# Mutating a minibinder against an Ecp2 effector domain protein

The target is an Ecp2 effector protein domain-containing protein from Sordariomycetes.

Target sequence: MYFAATIALFLGAASSALALPTPNVSTVAAAAAKVLVKVDLPAPNNWLTASRLYPSNVIAAYNAELAAYDAESWNAHILEKCQGFRDCTSTASYQGTNSGSTGGRYWFGEVYRGGPTTAADYERVPDASLGVTNSQMYTIKA

Starting binder: KEPEQWALSGILKNGSRIIVLYNDEDPDNLIIIRLDKKALKLSKEQKEEIKEQAKKEVEELKKQ

This is the structural model for those sequences.
């Protein structure tokens, strides 16, 4: 039994969207916008991405204070982030509980590579300690 | 020099999957977005290990 954990980090799968040097924006601006559609998942909205997507296909992740957004405006924010990554093919947005030492609840969002998703790429997370609510998942069309 | 927030994903030694948000301006206040069901609660020592590993990974990324 282990009493300590060590992170194995997949550096190519994630990056900060807030402070990175700007890529050549004029070249990227020529690309057509992606069309993402909602993945039809049954209520309650306590879904997270499963092992095909998480963690190896994560491009970036984000949080915000609950007061700054509602579910629809947060989801729209995450869809916009996906437009900023050429490889982005799906998104997840939800409320959740910070498992770090300071706690608190936040909007969380993730953008993913790995191609179109289906309902099989998601799993319910009913555990109250994670507090997953108002989940919305979007994907490019197959 | 601008403040930076980094998103890191990985697998803990016990097999648990996590995403960590790390902010250079507040390195002691990690946001841990997602834990596997098996590792829903982390000890103080585990949180310190995650913080130190996140700091090391961000420092390596900045050198690129």
């Amino acid at each position: 039994m282990y009493f300590a954990a060590t992170i194995a980090l997949f550096l190519g799968a994630a990056s900060s969207a807030l402070a990175l040097p700007t890529p050549n924006v004029s070249t990227v601006a020529a690309a057509a916008a992606k069309v993402l559609v909602k993945v039809d998942l049954p209520a309650p909205n306590n879904w997270l991405t499963a092992s095909r997507l998480y963690p190896s296909n994560v491009i970036a992740a984000y949080n915000a204070e609950l007061a700054a957004y509602d579910a629809e405006s947060w989801n729209a924010h995450i869809l916009e982030k996906c437009q900023g990554f050429r490889d982005c093919t799906s998104t997840a947005s939800y409320q959740g509980t910070n498992s770090g030492s300071t706690g608190g609840r936040y909007w969380f969002g993730e953008v993913y590579r790995g191609g179109p998703t289906t309902a099989a790429d998601y799993e319910r997370v009913p555990d109250a300690s994670l507090g997953v609510t108002n989940s919305q998942m979007y994907t490019i069309k197959a | 020099k601008e403040p930076e927030q980094w998103a890191l994903s990985g697998i803990l030694k016990n097999g648990s999957r996590i995403i960590v948000l790390y902010n250079d301006e507040d390195p002691d206040n990690l946001i841990i977005i997602r834990l596997d069901k098996k590792a829903l609660k982390l000890s103080k020592e585990q949180k310190e290990e995650i913080k130190e590993q996140a700091k090391k990974e961000v420092e390596e990324l900045k050198k690129q």

All structures and binding changes here are computed predictions, not measurements.

## Round 1: I31M and K47T

The binder's Ile31, on strand 3, packs against the target's Asn98, Tyr106 and Phe108, while its helical Lys47 meets target Gly100 and Ser101. The two mutations likely disfavor complex formation, so the starting design stays. The pose shifts, Met31 loses Phe108 and Thr47 loses Gly100, suggesting a looser fit.

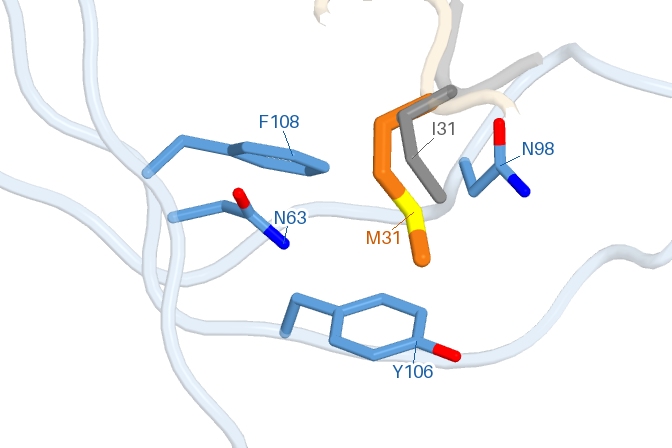
I31M (old side chain gray, new orange) beside target Asn98, Tyr106 and Phe108 (blue). Here and below, any dashes link polar atoms that lie close in one sampled model; a bond that most other predictions lack is treated as absent in the text.

## Round 2: Q5F and R34S

On strand 1, Gln5 hydrogen-bonds to target Asn63. On strand 3, Arg34 packs against target Leu48 and Tyr54 and hydrogen-bonds to Thr49 and Tyr54. Once both mutations are in, predicted affinity is far lower, and they are dropped. No reliable pose emerges to show which is responsible.

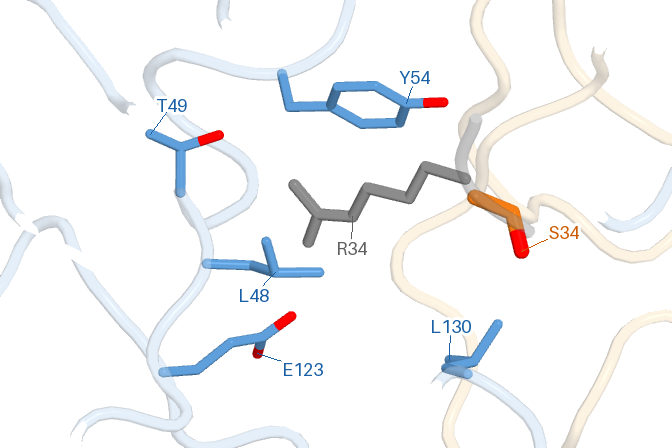
R34S, overlaid on the earlier pose, near target Leu48, Thr49 and Tyr54.

## Round 3: A7D and I18V

Ala7, on strand 1, rests against target Ala61, and the backbone of Ile18, on strand 2, bonds to target Tyr54. The pair's modelled effect on binding is strongly detrimental, and it is discarded. The binder cannot be placed with confidence; perhaps aspartate is too large and polar for alanine's spot.

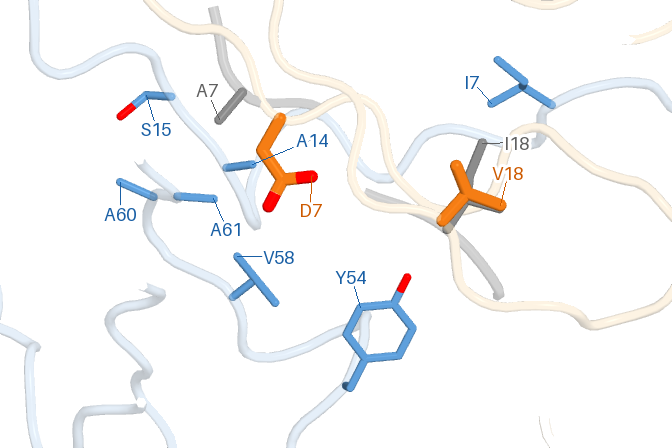
A7D and I18V, overlaid on the earlier pose, near target Tyr54 and Ala61.

## Round 4: I19Q and I50F

Ile19 contacts the target's Tyr54, Val58 and Glu110, whereas Ile50, in the helix, only grazes target Ile7. If these mutations are introduced, binding is expected to weaken sharply, so neither is kept. The pose is too uncertain to reveal why.

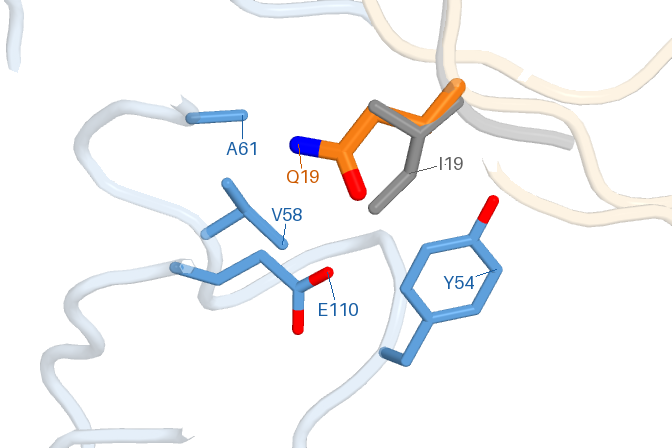
I19Q with target Tyr54, Val58 and Glu110.

## Round 5: I19Y and E49V

Ile19, lying against target Tyr54, now changes alongside Glu49, a helix residue with no lasting target contact. This combination likely disfavors complex formation strongly and is set aside. No dependable pose results, though a bulky ring may fit poorly at position 19.

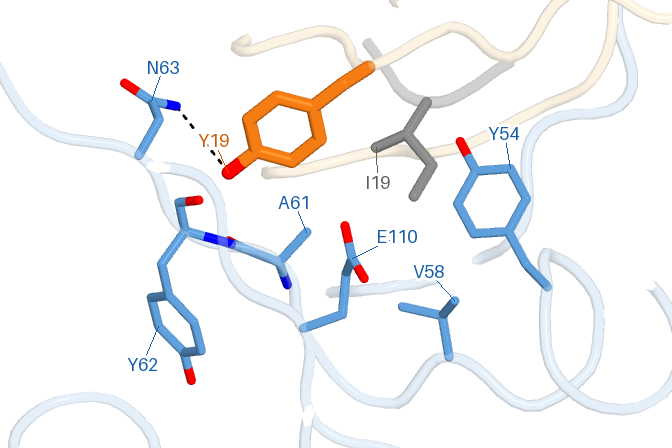
I19Y with target Tyr54, Val58 and Ala61.

## Round 6: S9Q

Ser9, on strand 1, brushes the target's Ala8, Leu9, Phe10 and Pro55. With S9Q in the sequence, predicted affinity is lower, and serine stays. Gln9 pairs backbones with Ala8 and packs against Phe10 and Pro55, but binder Ile18 and Ile19 each lose a contact. These mixed changes do not explain the decline.

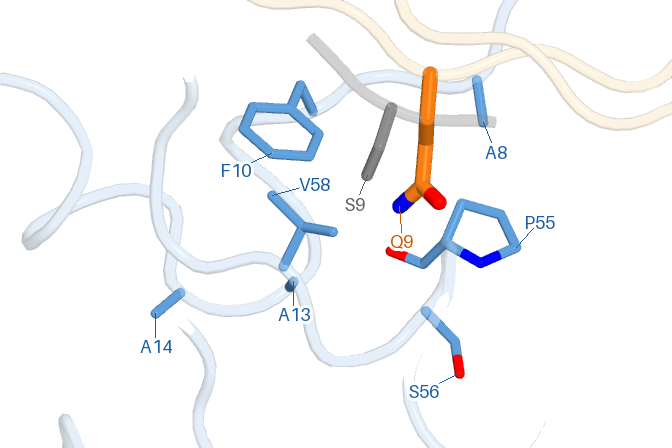
S9Q with target Ala8, Phe10 and Pro55.

## Round 7: K13V and R34L

Lys13, in a loop, touches target Tyr2, and Arg34 holds target Leu48, Thr49 and Tyr54. The computed effect of replacing both is severely detrimental, so the starting design remains. Without a trustworthy pose, the cause is unresolved.

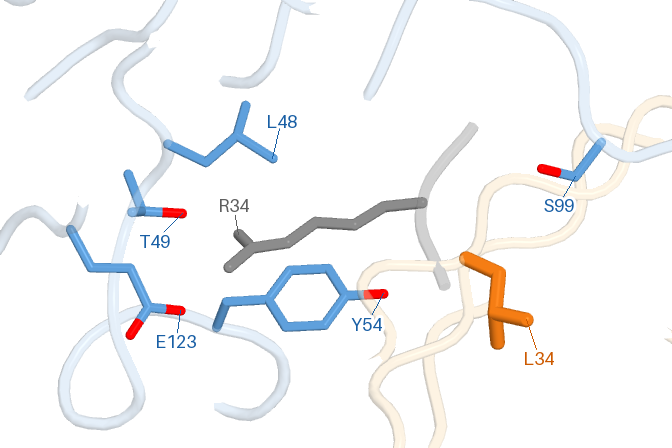
R34L, overlaid on the earlier pose, near target Leu48, Thr49 and Tyr54.

## Round 8: R34P

This time Arg34, with its hydrogen bonds to target Thr49 and Tyr54, changes alone. If proline is introduced, binding is predicted to improve, making this the best design so far. Pro34 packs against target Thr97, Ser99 and Leu130, and binder Asp28 and Leu30 gain backbone bonds to target Ser101. Arginine is thus dispensable here. Proline may restrain the strand in a useful shape, as serine and leucine would not.

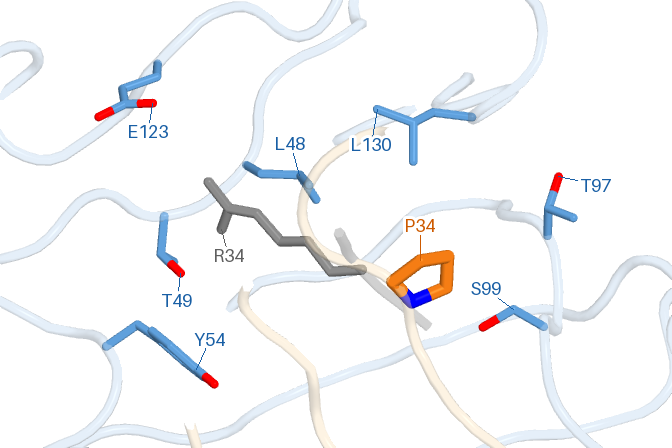
R34P with target Tyr54, Thr97, Ser99 and Leu130.

## Round 9: I19R and E57R

Ile19 now touches the target's Tyr54, Ala61 and Glu110, and Glu57, in the helix, meets target Leu9. The pair likely favors complex formation by a wide margin, and both carry forward. In a shifted pose, Arg19 packs against Leu48 and Tyr54 and hydrogen-bonds to Thr49, occupying the site Arg34 vacated. Its long stem and polar tip plausibly suit this mixed surface. Arg57 merely skims target Ala4.

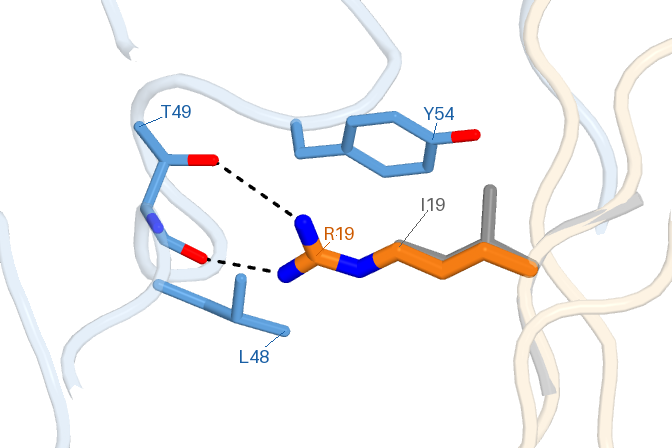
I19R, with the old binder overlaid on the new pose, near target Leu48, Thr49 and Tyr54.

## Round 10: N29K and I33G

The loop residue Asn29 lightly touches target Ser101 and Thr102, while Ile33 packs against target Phe108. Once both are replaced, predicted affinity is much lower, and the variant is dropped. The pose moves and Lys29 reaches target Asn63 and Tyr106, but Gly33 loses Phe108. Glycine probably removes hydrophobic packing and loosens strand 3.

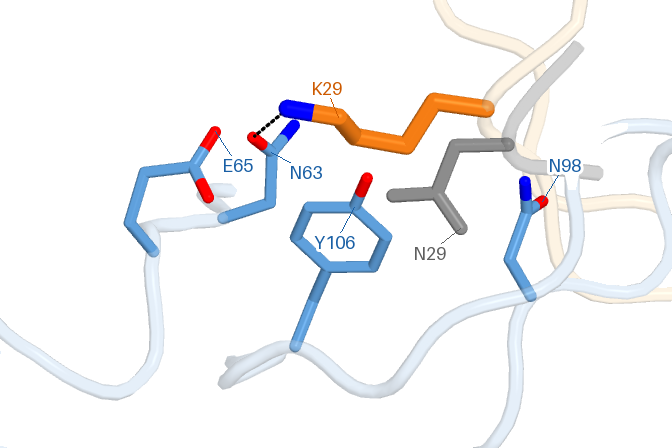
N29K, with the old binder overlaid on the new pose, near target Asn63 and Tyr106.

## Round 11: P3K and Q5Y

Pro3 has no persistent target contact, and Gln5 hydrogen-bonds to target Asn63. The modelled effect of the two mutations is favorable, and both join the best design so far. As the pose shifts, Lys3 and Tyr5 pair backbones with target Asn63 and Ala61, respectively. Tyr5 also packs against Tyr62 and Asn63 while retaining a hydrogen bond to the latter. Removing proline frees a backbone NH, which may help strand pairing, but neither mutation is tested alone.

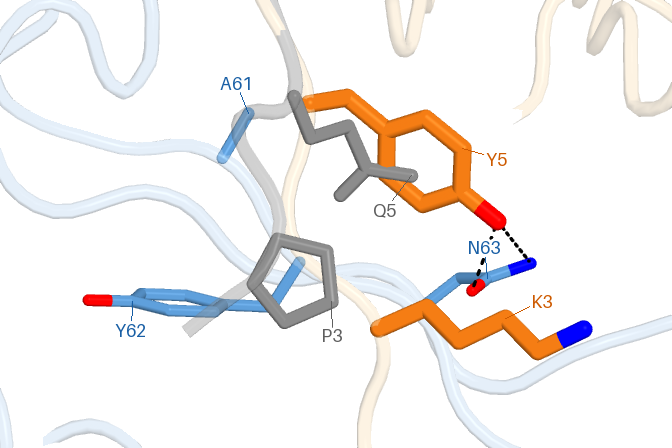
P3K and Q5Y, with the old binder overlaid on the new pose, near target Ala61, Tyr62 and Asn63.

## Round 12: S9Y and K13F

Ser9 now sits against target Tyr54 and Pro55, and Lys13 against target Phe3. If both become aromatic, binding is expected to stay about the same, so neither is adopted. Tyr9 meets target Phe10 and Pro55, and Phe13 meets target Ala4. The rings seem simply to trade one set of contacts for another.

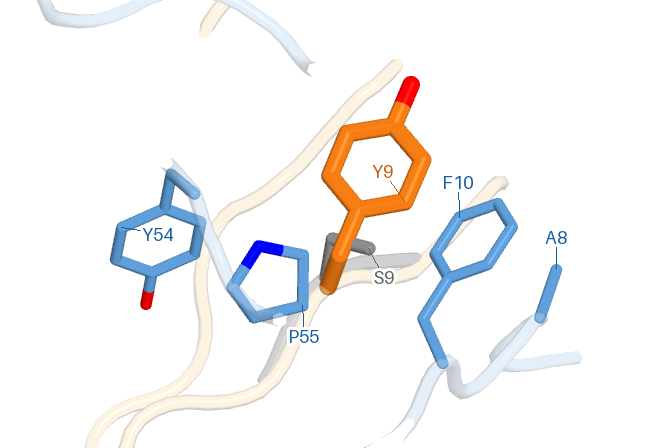
S9Y with target Phe10, Tyr54 and Pro55.

## Round 13: D28G and L61A

The loop residue Asp28 grazes target Ser101, and Leu61, in the helix, has no stable target contact. These mutations likely leave complex formation essentially unaffected and are not retained. Gly28 makes a backbone bond to Ser101 and Ala61 remains uninvolved, suggesting both side chains are peripheral.

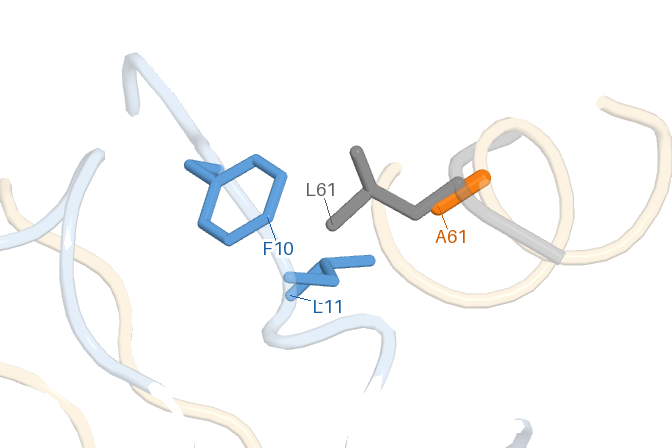
L61A with target Phe10 and Leu11.

## Round 14: A7R

Ala7 now nestles against the target's Tyr54 and Val58. With A7R in place, predicted affinity is far lower, so alanine stays. Arg7 touches target Tyr54 and Ala61, but binder Glu2, Tyr5 and Trp6 lose packing contacts. A large side chain probably pries strand 1 away, consistent with the A7D result.

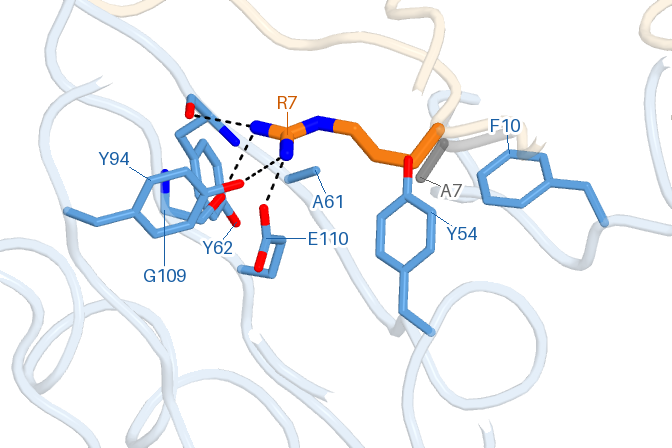
A7R with target Tyr54, Ala61 and Tyr62.

## Round 15: L21T and I33M

Binder Leu21 and Ile33 both lean on target Phe108. The computed effect of changing them is detrimental, and both are restored. Met33 keeps Phe108 and adds target Leu48 and Tyr94, while Thr21 swaps Phe108 for a hydrogen bond to target Asn63. Binder Lys3 loses its backbone bond to Asn63, so disturbed strand pairing may outweigh the gains.

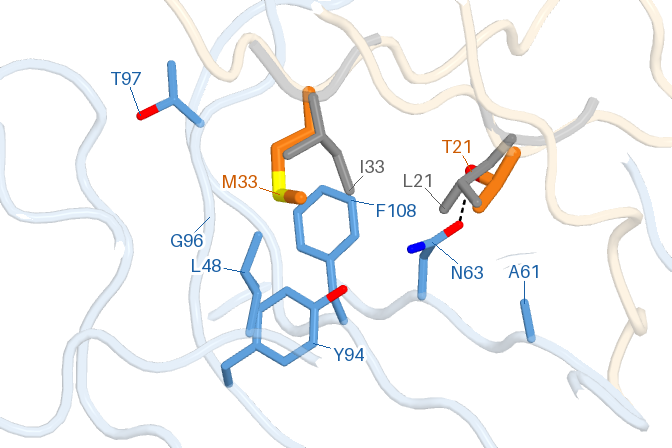
L21T and I33M with target Asn63, Tyr94 and Phe108.

## Round 16: R57E

Arg57 makes only glancing contact with target Phe10. If glutamate is reintroduced, predicted binding stays about the same, and Arg57 is retained. Glu57 packs against target Leu9 and Leu11. This indifference to charge points to I19R as the main source of the gain in round 9.

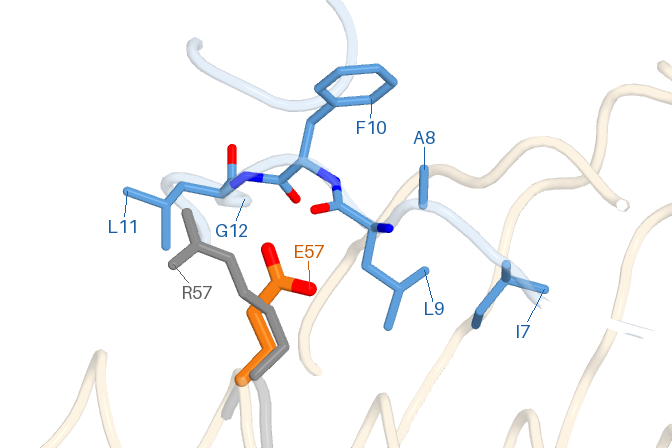
R57E with target Leu9, Phe10 and Leu11.

## Round 17: K1R and L8E

Lys1 brushes target Tyr69, while Leu8 packs against target Phe10 and bonds through its backbone to Tyr54. The pair likely disfavors complex formation and is discarded. In the shifted pose, Arg1 has no consistent contact, and Glu8 keeps the backbone bond but loses Phe10. A carboxylate is probably a poor partner for that nonpolar ring.

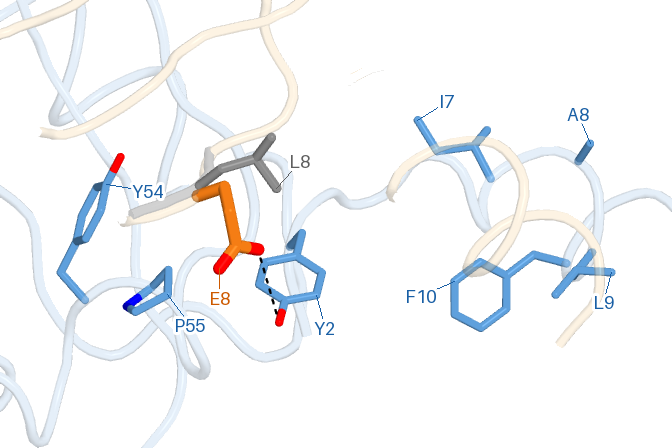
L8E with target Phe10 and Tyr54.

## Round 18: Y5E and K13P

Tyr5 engages the target's Ala61, Tyr62 and Asn63, and Lys13 touches target Phe3. Once both are mutated, predicted affinity is lower, so neither change is kept. Pro13 finds target Thr6 and Ile7, but Glu5 makes only faint contacts, and binder Glu2 and Lys3 lose hydrogen bonds. Tyrosine may help hold this end of the strand down.

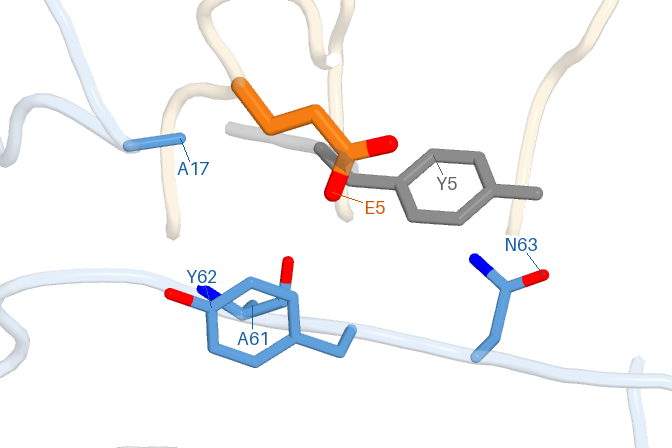
Y5E with target Ala61, Tyr62 and Asn63.

## Round 19: R17T and A54Q

Arg17, on strand 2, forms a salt bridge with target Glu123, while Ala54, in the helix, makes no regular target contact. The modelled effect of these mutations is detrimental, and they are dropped. The pose shifts, and neither new residue holds on to the target. The lost charge pair is a plausible cause.

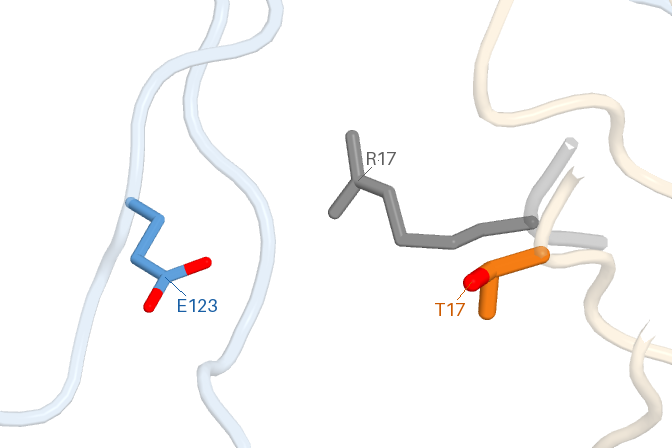
R17T with target Glu123.

## What this target wants from a binder

The best design overall comes from round 11 and carries P3K, Q5Y, I19R, R34P and E57R. It has a confidently modelled interface and is predicted to bind far better than the starting design.

Final binder: KEKEYWALSGILKNGSRIRVLYNDEDPDNLIIIPLDKKALKLSKEQKEEIKEQAKKRVEELKKQ

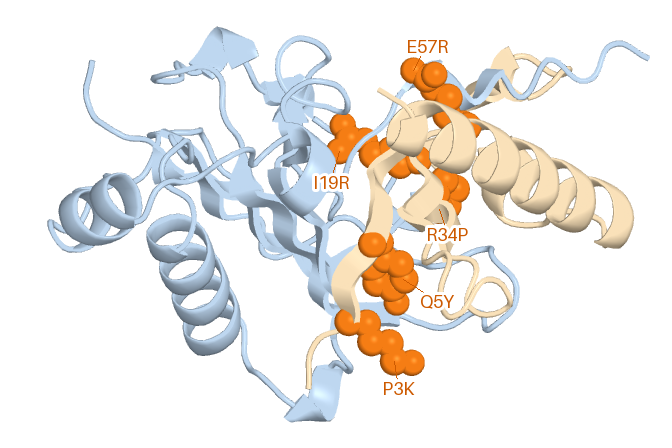
The final complex, with the target pale blue, the binder pale orange and the mutated side chains as orange spheres.

The predictions favor a binder that grips with backbone hydrogen bonds on two sides: Lys3 and Tyr5 to target Asn63 and Ala61, and Leu30 and Ile32 to the target's Asn98–Ser101 loop. On strand 1, they favor tyrosine at position 5, a small residue at 7 and a hydrophobic one at 8. On strand 2, they favor arginine at 19 for the target's Leu48, Thr49 and Tyr54, and probably a positive charge at 17 for target Glu123. Aliphatic side chains at 21, 31 and 33 cover target Phe108, with proline preferred at 34.

The models argue against large or charged residues at binder position 7, glutamate at 5 or 8, glutamine at 9 and glycine at 33, although several of these are tested only in pairs. Binder positions 28, 57 and 61 appear tolerant of change.